Engineer: The target is the flagellar motor switch protein FliG C-terminal domain-containing protein from Piscirickettsiaceae.
Target sequence: MDITAKRDHDGQYILEMGPVFFELPLESLELLHKLVGERLGGQASADMDGLNKKLNAYRALASKLVSMDDRVLQKLATEVTPEQLVTMVRLADGERLFHKVIRNLSRQNGQQFQQDYHDLNKITVHQASLYMEQAVPMIRQAAQEQKALMGQG
Starting binder: DDNDGDDDEDFEDIFERIELLEELLKKFDYYVEKLERFLERKEQKGDDKWTEDEKEEFKSIVRKIFFYMILILQAA

The two are predicted to dock like this:
């Protein structure tokens, strides 16, 4: 199916997809042009693009764990799997979460975490999203526990 | 240029964004599947001439796909 775009004499953009024509508002065309430019280099599935956007939200979540109370983080670290913990740390911005996790683990568990971190060095976007999806309920419970602690203080 | 203290995302804001993206992706996937089924029906028909009803169905589906794609970009 051929896809072309042209500008009419009124300055509006018309998108042609096979025998069908779409008149697009300028605002939507600018977003579509950006989207197409980012993804035209292949038949990237919309699932892959949506997965990347969801991953950005997971990055924000992981980065926010730096602000979590140390006692709450210690409990969370025992409730998640090594894959989930490593994924959180790898997604977080910078090194702050890595160091926070290490100082909140025992020496033995910290050494094990560092080993798991090095061993799990090829986590794909699909795997990272799966691990974070699994961890979200536990992170949500931890955030609620932290909020309850501050509300009681 | 905005207020860092007012723009700080707390945990609940991040969870709401995740939930919104999950809902939008579900709707996006639904219309992508609808498009695939439409194109399969067109191929099985073997006639490369599109009726006005077929053109309107295609437009409706594609507009929904673009609509949710834009919302996903804005929510991310």
């Amino acid at each position: 199916m051929d896809i072309t775009a042209k500008r009419d004499h009124d300055g509006q953009y018309i998108l042609e997809m096979g025998p069908v024509f779409f008149e697009l508002p300028l605002e939507s065309l600018e977003l579509l042009h950006k989207l197409v430019g980012e993804r035209l280099g292949g038949q990237a599935s919309a699932d892959m693009d949506g997965l990347n956007k969801k991953l950005n939200a997971y990055r924000a979540l992981a980065s926010k764990l730096v602000s979590m109370d140390d006692r709450v983080l210690q409990k969370l670290a025992t409730e998640v799997t090594p894959e989930q913990l490593v994924t959180m740390v790898r997604l977080a911005d910078g090194e702050r979460l890595f160091h926070k996790v290490i100082r909140n683990l025992s020496r033995q568990n910290g050494q094990q975490f560092q080993q798991d971190y090095h061993d799990l060095n090829k986590i794909t976007v699909h795997q990272a999203s799966l691990y974070m999806e699994q961890a979200v309920p536990m992170i949500r419970q931890a955030a609620q526990e932290q909020k309850a602690l501050m509300g009681q203080g | 240029d905005d207020n860092d203290g007012d723009d700080d995302e707390d945990f609940e804001d991040i969870f709401e964004r995740i939930e919104l993206l999950e809902e939008l992706l579900k709707k996006f996937d639904y219309y992508v599947e609808k498009l695939e089924r439409f194109l399969e029906r067109k191929e099985q028909k073997g006639d490369d001439k599109w009726t006005e009803d077929e053109k309107e169905e295609f437009k409706s589906i594609v507009r929904k796909i673009f609509f949710y794609m834009i919302l996903i970009l804005q929510a991310a």

Analyst: The structures and effects discussed here all come from a structure prediction model; nobody has measured binding.

Engineer: First step: L25->I and L73->S. L25, on the binder's second helix, rests against the target's G50 and K54; L73, on its third helix, lies against the target's K53. Is this variant a weaker or stronger partner for the target?

Analyst: Apparently neither, by the prediction. I25 keeps both neighbors, while S73 has only marginal contact with K53. Isoleucine is as greasy as leucine, which may be why that contact survives. The baseline stays as it was.

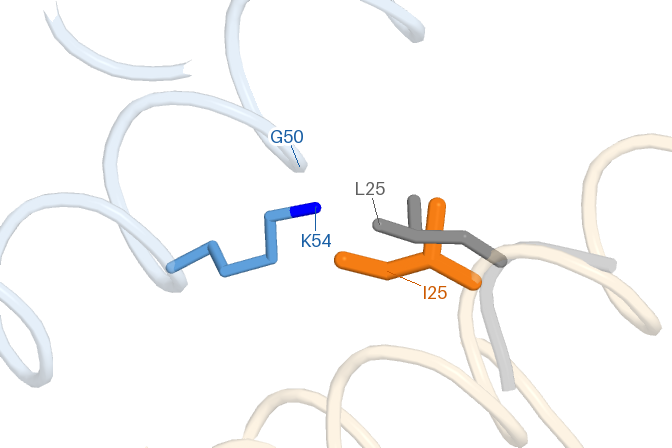
Close-up of L25->I, with the old side chain gray, the new one orange, and the target's G50 and K54 blue. These views use one predicted model apiece and draw its polar contacts as dashes; only those that persist from model to model count as bonds in the text.

Engineer: Next, L25->I again, now with Q74->K. Q74, late in the third helix, has no lasting contact with the target. What happens to binding if we go with this pair?

Analyst: It improves, the model predicts. I25 still lies against the target's K54 but no longer G50, and K74 reaches nothing steadily. The contacts don't explain the gain, and the pair can't be split. Both swaps join the baseline.

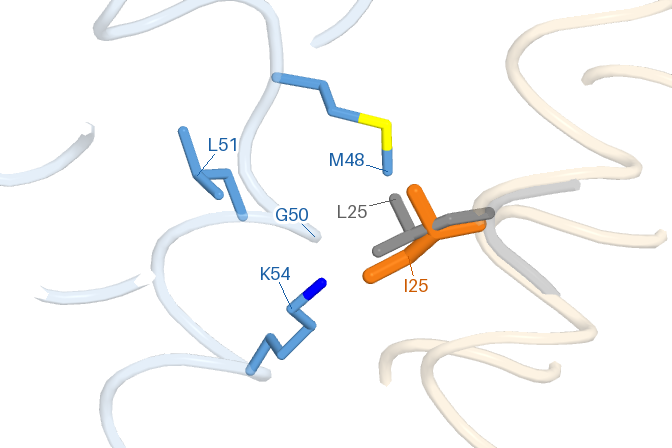
Close-up of L25->I, with the target's M48, G50, L51 and K54.

Engineer: Now E36->Y and F66->Y. E36, on the second helix, forms a salt bridge with the target's R39; F66, on the third, sits against the target's L24. How does this alter the way the binder recognises the target?

Analyst: Predicted recognition is unchanged. Y36 gives up the salt bridge for a glancing contact with L40, Y66 keeps L24 and adds S28, and the binder's W50 loses M1. Those gains and losses may offset each other. Neither swap is kept.

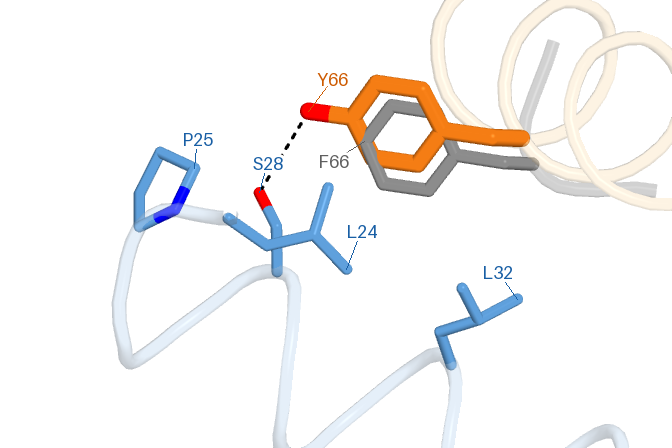
Close-up of F66->Y, with the target's L24, P25, S28 and L32.

Engineer: Four swaps together: F15->K, D29->E, E36->Y and F66->L. F15, on the second helix, nestles among the target's L61, V136, I139 and R140. D29 touches nothing steadily, E36 pairs with R39, and F66 meets L24. Would this hurt how the binder sticks to the target?

Analyst: Yes, it's predicted to hurt badly: the model no longer settles on a reliable arrangement. F15->K is a plausible contributor, since it puts a positive charge among greasy residues and beside R140, but the step doesn't isolate it. The baseline stands.

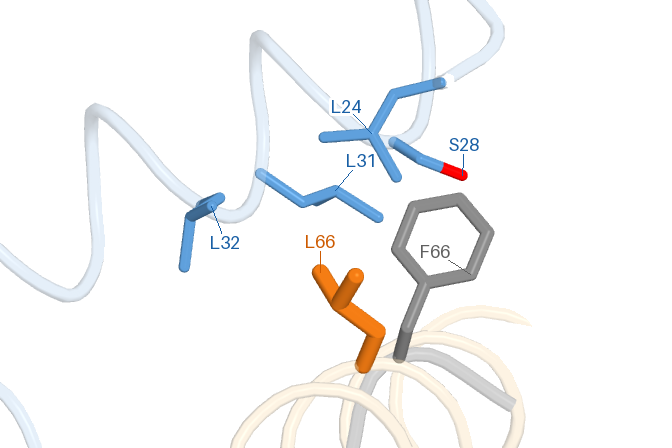
Close-up of F66->L, with the target's L24, S28, L31 and L32.

Engineer: D10->W and V62->I. D10, in the loop before the second helix, just brushes the target's K64; V62, on the third helix, lies against F22. True or false: this would cost the binder some of its binding to the target.

Analyst: True, and the predicted loss is large, again with no dependable pose. Valine to isoleucine is a mild change and D10 has little contact to lose, so the contacts don't explain the size of the drop. Neither swap carries forward.

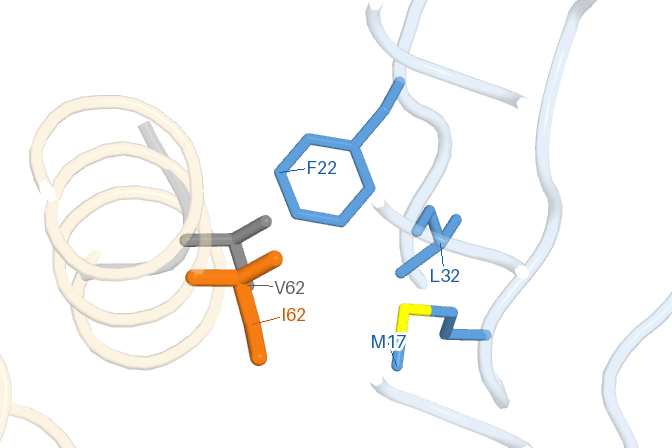
Close-up of V62->I, with the target's M17, F22 and L32.

Engineer: D10->H, F15->Y, E22->H and V32->I. D10 and F15 are placed as before. E22, on the second helix, lies along K54 and hydrogen-bonds to Y58, though it is also near the target's acidic E133. V32 grazes R39. Is this a weaker or stronger partner?

Analyst: Weaker, it appears, and by a wide predicted margin; no trustworthy pose remains. E22->H may matter because it takes away a negative charge beside K54, but four swaps came together and none can be singled out. The baseline is untouched.

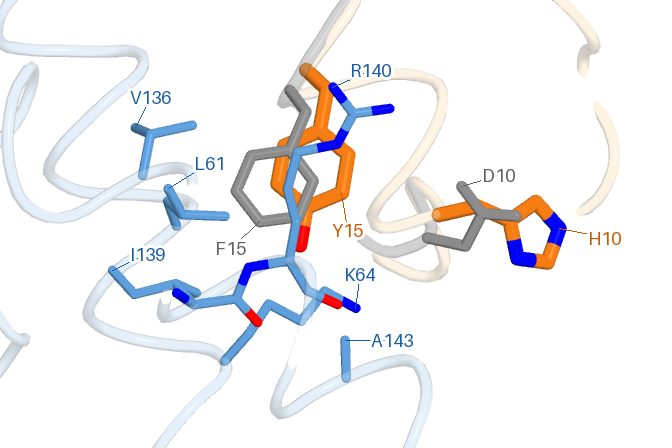
Close-up of F15->Y and D10->H, with the target's L61, K64, V136, I139, R140 and A143.

Engineer: F11->G and F28->K, both on the second helix. F11 is surrounded by the target's L61, K64, L65, M68 and A143; F28 sits against L35. What happens to binding?

Analyst: It gets much weaker in the prediction, and the model can't place the complex with confidence. Glycine has no side chain to fill F11's greasy surroundings, and lysine brings charge to L35, so either could contribute. Both are dropped.

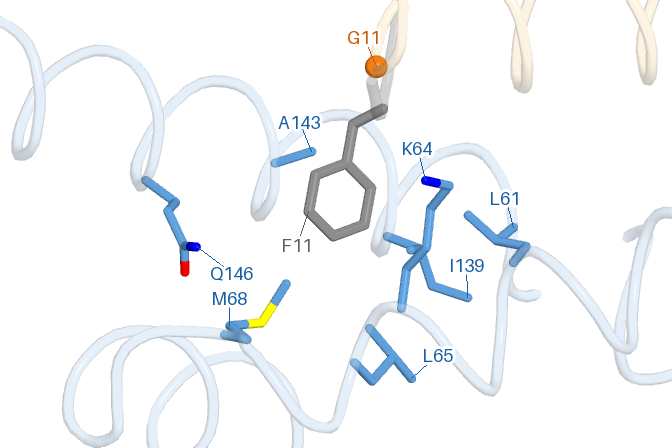
Close-up of F11->G, with the target's L61, K64, L65, M68, I139, A143 and Q146.

Engineer: D10->Q, E12->W, W50->N and K55->R. D10 brushes K64, and E12, on the second helix, has slight contact with R140. W50, in the loop before the third helix, covers M1; K55, on that helix, lies against P19. How does recognition change?

Analyst: It worsens, the model predicts, and the binder shifts on the target. Q10 still only brushes K64, and W12 gains R140 and Q144, but N50 and R55 hold nothing steadily. Losing W50's broad aromatic surface may be part of the cost. The baseline stays.

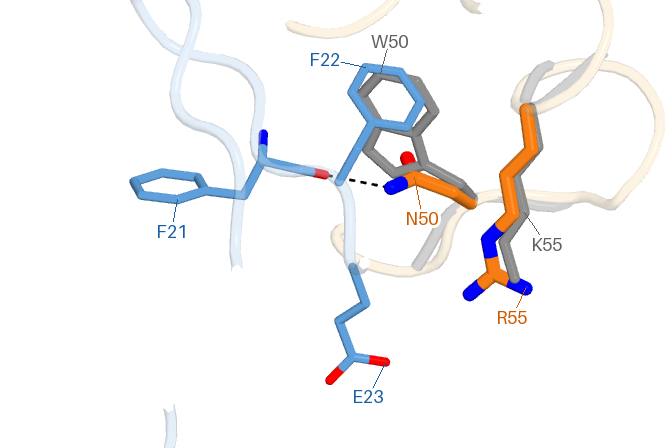
Close-up of W50->N and K55->R, with the old binder laid onto the new pose and the target's F21, F22 and E23.

Engineer: E19->D and F66->W. E19, on the second helix, forms a salt bridge with R140, and F66 lies against L24. Would this hurt how the binder sticks?

Analyst: No, it should help, by the prediction. D19 keeps the salt bridge. W66 holds L24, adds P25 and S28, and hydrogen-bonds to S28. Tryptophan's larger ring and polar NH plausibly suit this mixed spot, though the swaps weren't tested apart. Both enter the baseline.

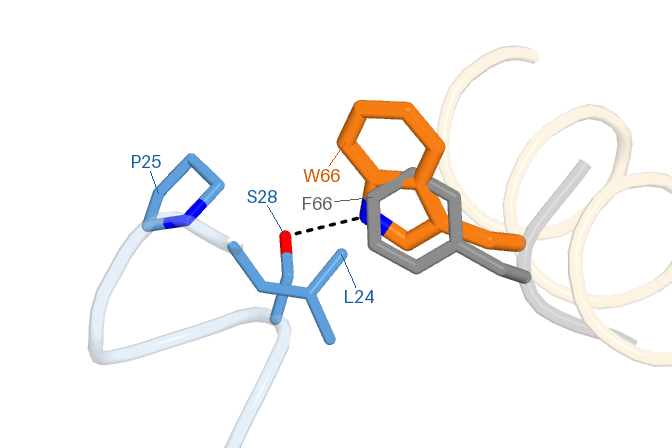
Close-up of F66->W, with the target's L24, P25 and S28.

Engineer: L35->A and L39->M, toward the end of the second helix. L35 hardly meets the target's V36; L39 rests on M1 and L40. True or false: this would cost some binding.

Analyst: False; predicted binding is retained. A35 now sits against L40, and M39 keeps M1 and L40, though the binder's F58 loses F22. Methionine is greasy like leucine, which may be why position 39 tolerates it. Neither swap is adopted.

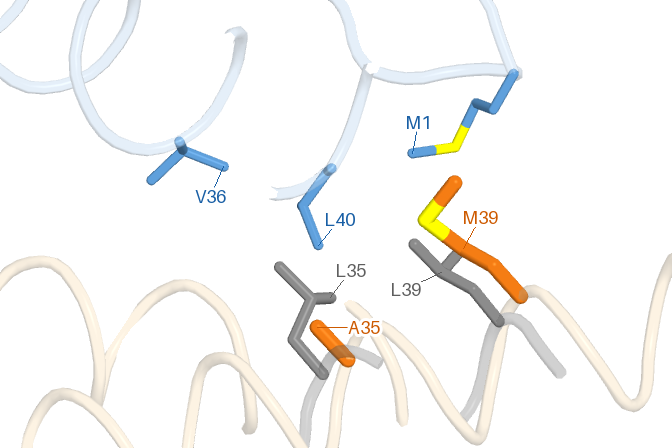
Close-up of L39->M and L35->A, with the target's M1, V36 and L40.

Engineer: E22->D and I72->D. E22 lies along K54, near E133; I72, on the third helix, rests on K53. Weaker or stronger partner?

Analyst: Weaker, it appears from the prediction. D22 and D72 form salt bridges with K54 and K53, yet L21 loses K54, I25 loses G50 and E36 loses its salt bridge with R39. The new charge pairs may not repay those losses. The baseline holds.

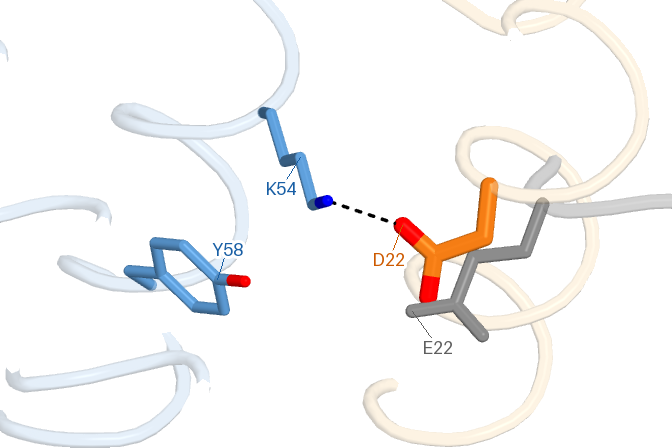
Close-up of E22->D, with the target's K54 and Y58.

Engineer: E36->D and F58->R. E36 pairs with R39; F58, on the third helix, is set among the target's M1, M17, V20 and F22. What happens to binding?

Analyst: It gets weaker, the model predicts, and the binder shifts. D36 and R58 both end up without steady contacts. W66 picks up L15 and L32, but F28, L39 and W50 each lose a partner. A charged arginine probably suits F58's greasy surroundings poorly. Neither swap is kept.

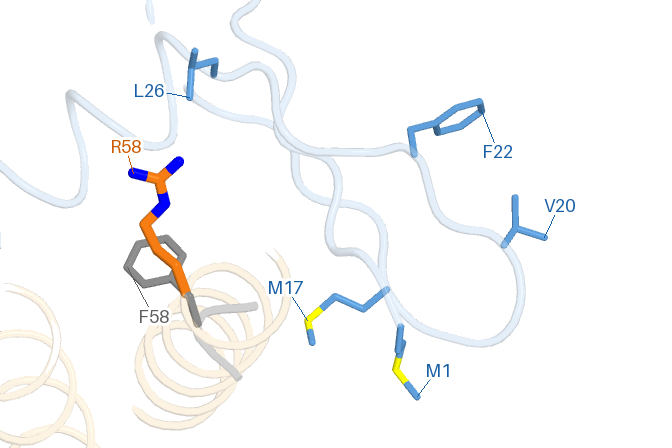
Close-up of F58->R, with the target's M1, M17, V20, F22 and L26.

Engineer: R17->Q and L21->S, on the second helix. R17 only skims A57 and A60; L21 lies against K54. How does this alter recognition?

Analyst: Predicted recognition worsens sharply, with no reliable pose. Serine is smaller and more polar than leucine, so lost packing at L21 may contribute, but such modest contacts don't explain so large a drop. The baseline remains.

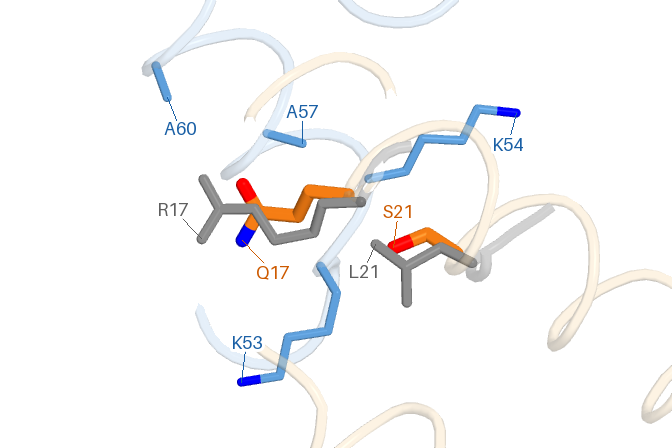
Close-up of R17->Q and L21->S, with the target's K53, K54, A57 and A60.

Engineer: D19->E, E33->Q, L35->R and W66->F. D19 pairs with R140, E33 and L35 have faint contacts with R39 and V36, and W66 holds L24, P25 and S28. Would this hurt?

Analyst: Yes, it's predicted to hurt. E19 keeps its salt bridge, Q33 has no steady contact and R35 just reaches M1. F66 turns to L15, M17, F22 and L32, giving up the S28 hydrogen bond that phenylalanine's side chain can't make. That loss may contribute. All four are dropped.

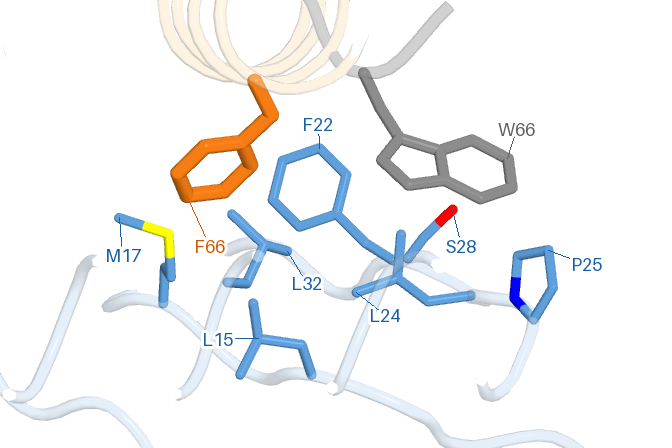
Close-up of W66->F, with the target's L15, M17, F22, L24, P25, S28 and L32.

Engineer: I18->V, F28->V, F58->Y and K59->Q. I18 sits on A57 and Y58, F28 on L35, F58 among M1, M17, V20 and F22, and K59 beside V20 and F22. True or false: this costs binding.

Analyst: True, binding is lost in the prediction. V18 keeps its partners and adds V136, and Y58 hydrogen-bonds to M17's backbone but loses F22. Q59 also loses F22, and V28 has little hold on L35, perhaps because valine is smaller. The baseline stays.

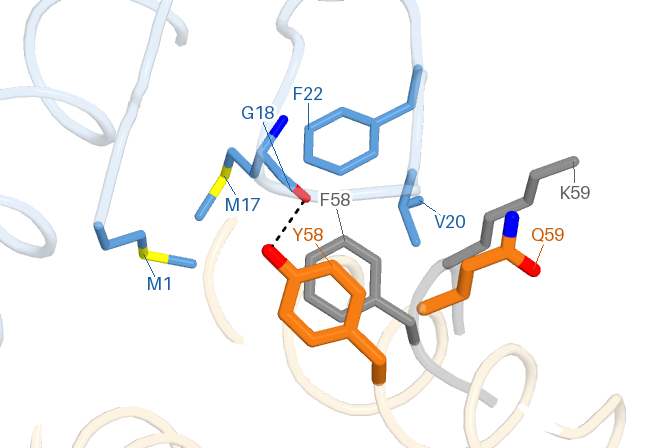
Close-up of F58->Y and K59->Q, with the target's M1, M17, G18, V20 and F22.

Engineer: D10->T, K55->M, L73->S and A75->V. D10 skims K64, K55 lies against P19 and V20, L73 rests on K53, and A75, in the tail, touches nothing steadily. Weaker or stronger?

Analyst: Stronger, it appears from the prediction. T10 still skims K64 and M55 keeps P19 and V20, where an uncharged, greasy side chain plausibly fits. The backbones of S73 and V75 hydrogen-bond to K53, while F28 gains D47 and I72 loses K53. No single swap can claim the gain; all four join the baseline.

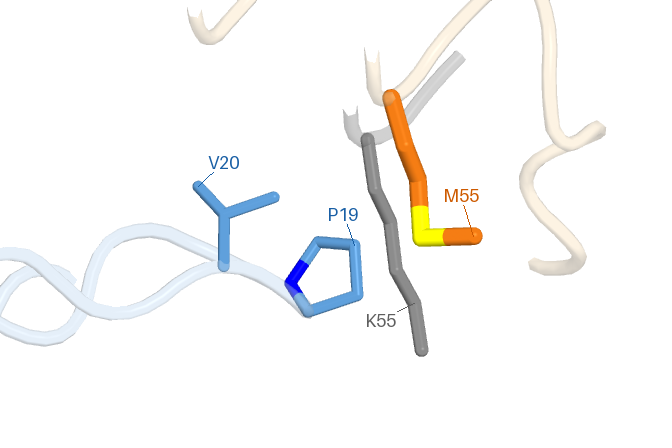
Close-up of K55->M, with the target's P19 and V20.

Engineer: Which design is best overall, then?

Analyst: This one, predicted to bind far better than the start.
Final binder: DDNDGDDDETFEDIFERIDLLEELIKKFDYYVEKLERFLERKEQKGDDKWTEDEMEEFKSIVRKIWFYMILISKVA

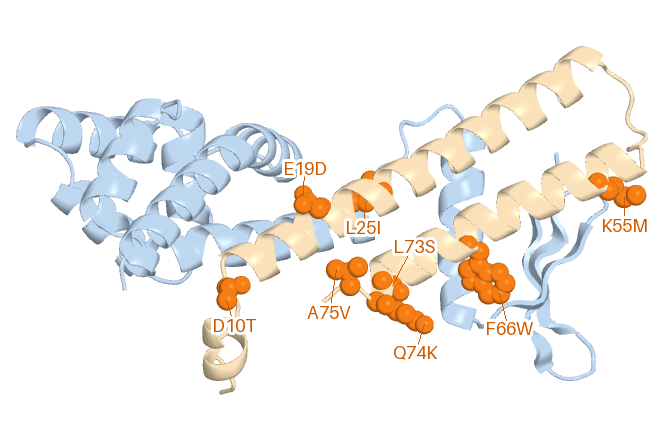
The whole final complex, with the target pale blue, the binder pale orange, and the side chains that differ from the start as orange spheres.

Engineer: What does this target want from a binder?

Analyst: The predictions favor greasy, mostly aromatic side chains at its nonpolar patches. F11 and F15 cover the area around L61, L65, I139 and A143, and F58 covers M1, M17, V20 and F22. Every tested step that changed one of these three lost ground, though always alongside other swaps. W50 on M1 and P19, and L21 by K53 and K54, also look worth keeping, with the same doubt.

Position 66 favors tryptophan, which reaches L24, P25 and S28: the step that brought it in gained, and the one that removed it lost. Methionine at 55 looks suitable beside P19 and V20.

Acidic side chains suit the basic residues: D19 with R140, and E36 with R39, although losing E36 was tolerated once. More charge isn't automatically better, as the step with D22 and D72 shows. Avoid putting charged, small or polar residues into the greasy patches, and treat position 10 cautiously: threonine appears in the best design, but the steps with tryptophan or histidine there failed badly for reasons the contacts don't settle.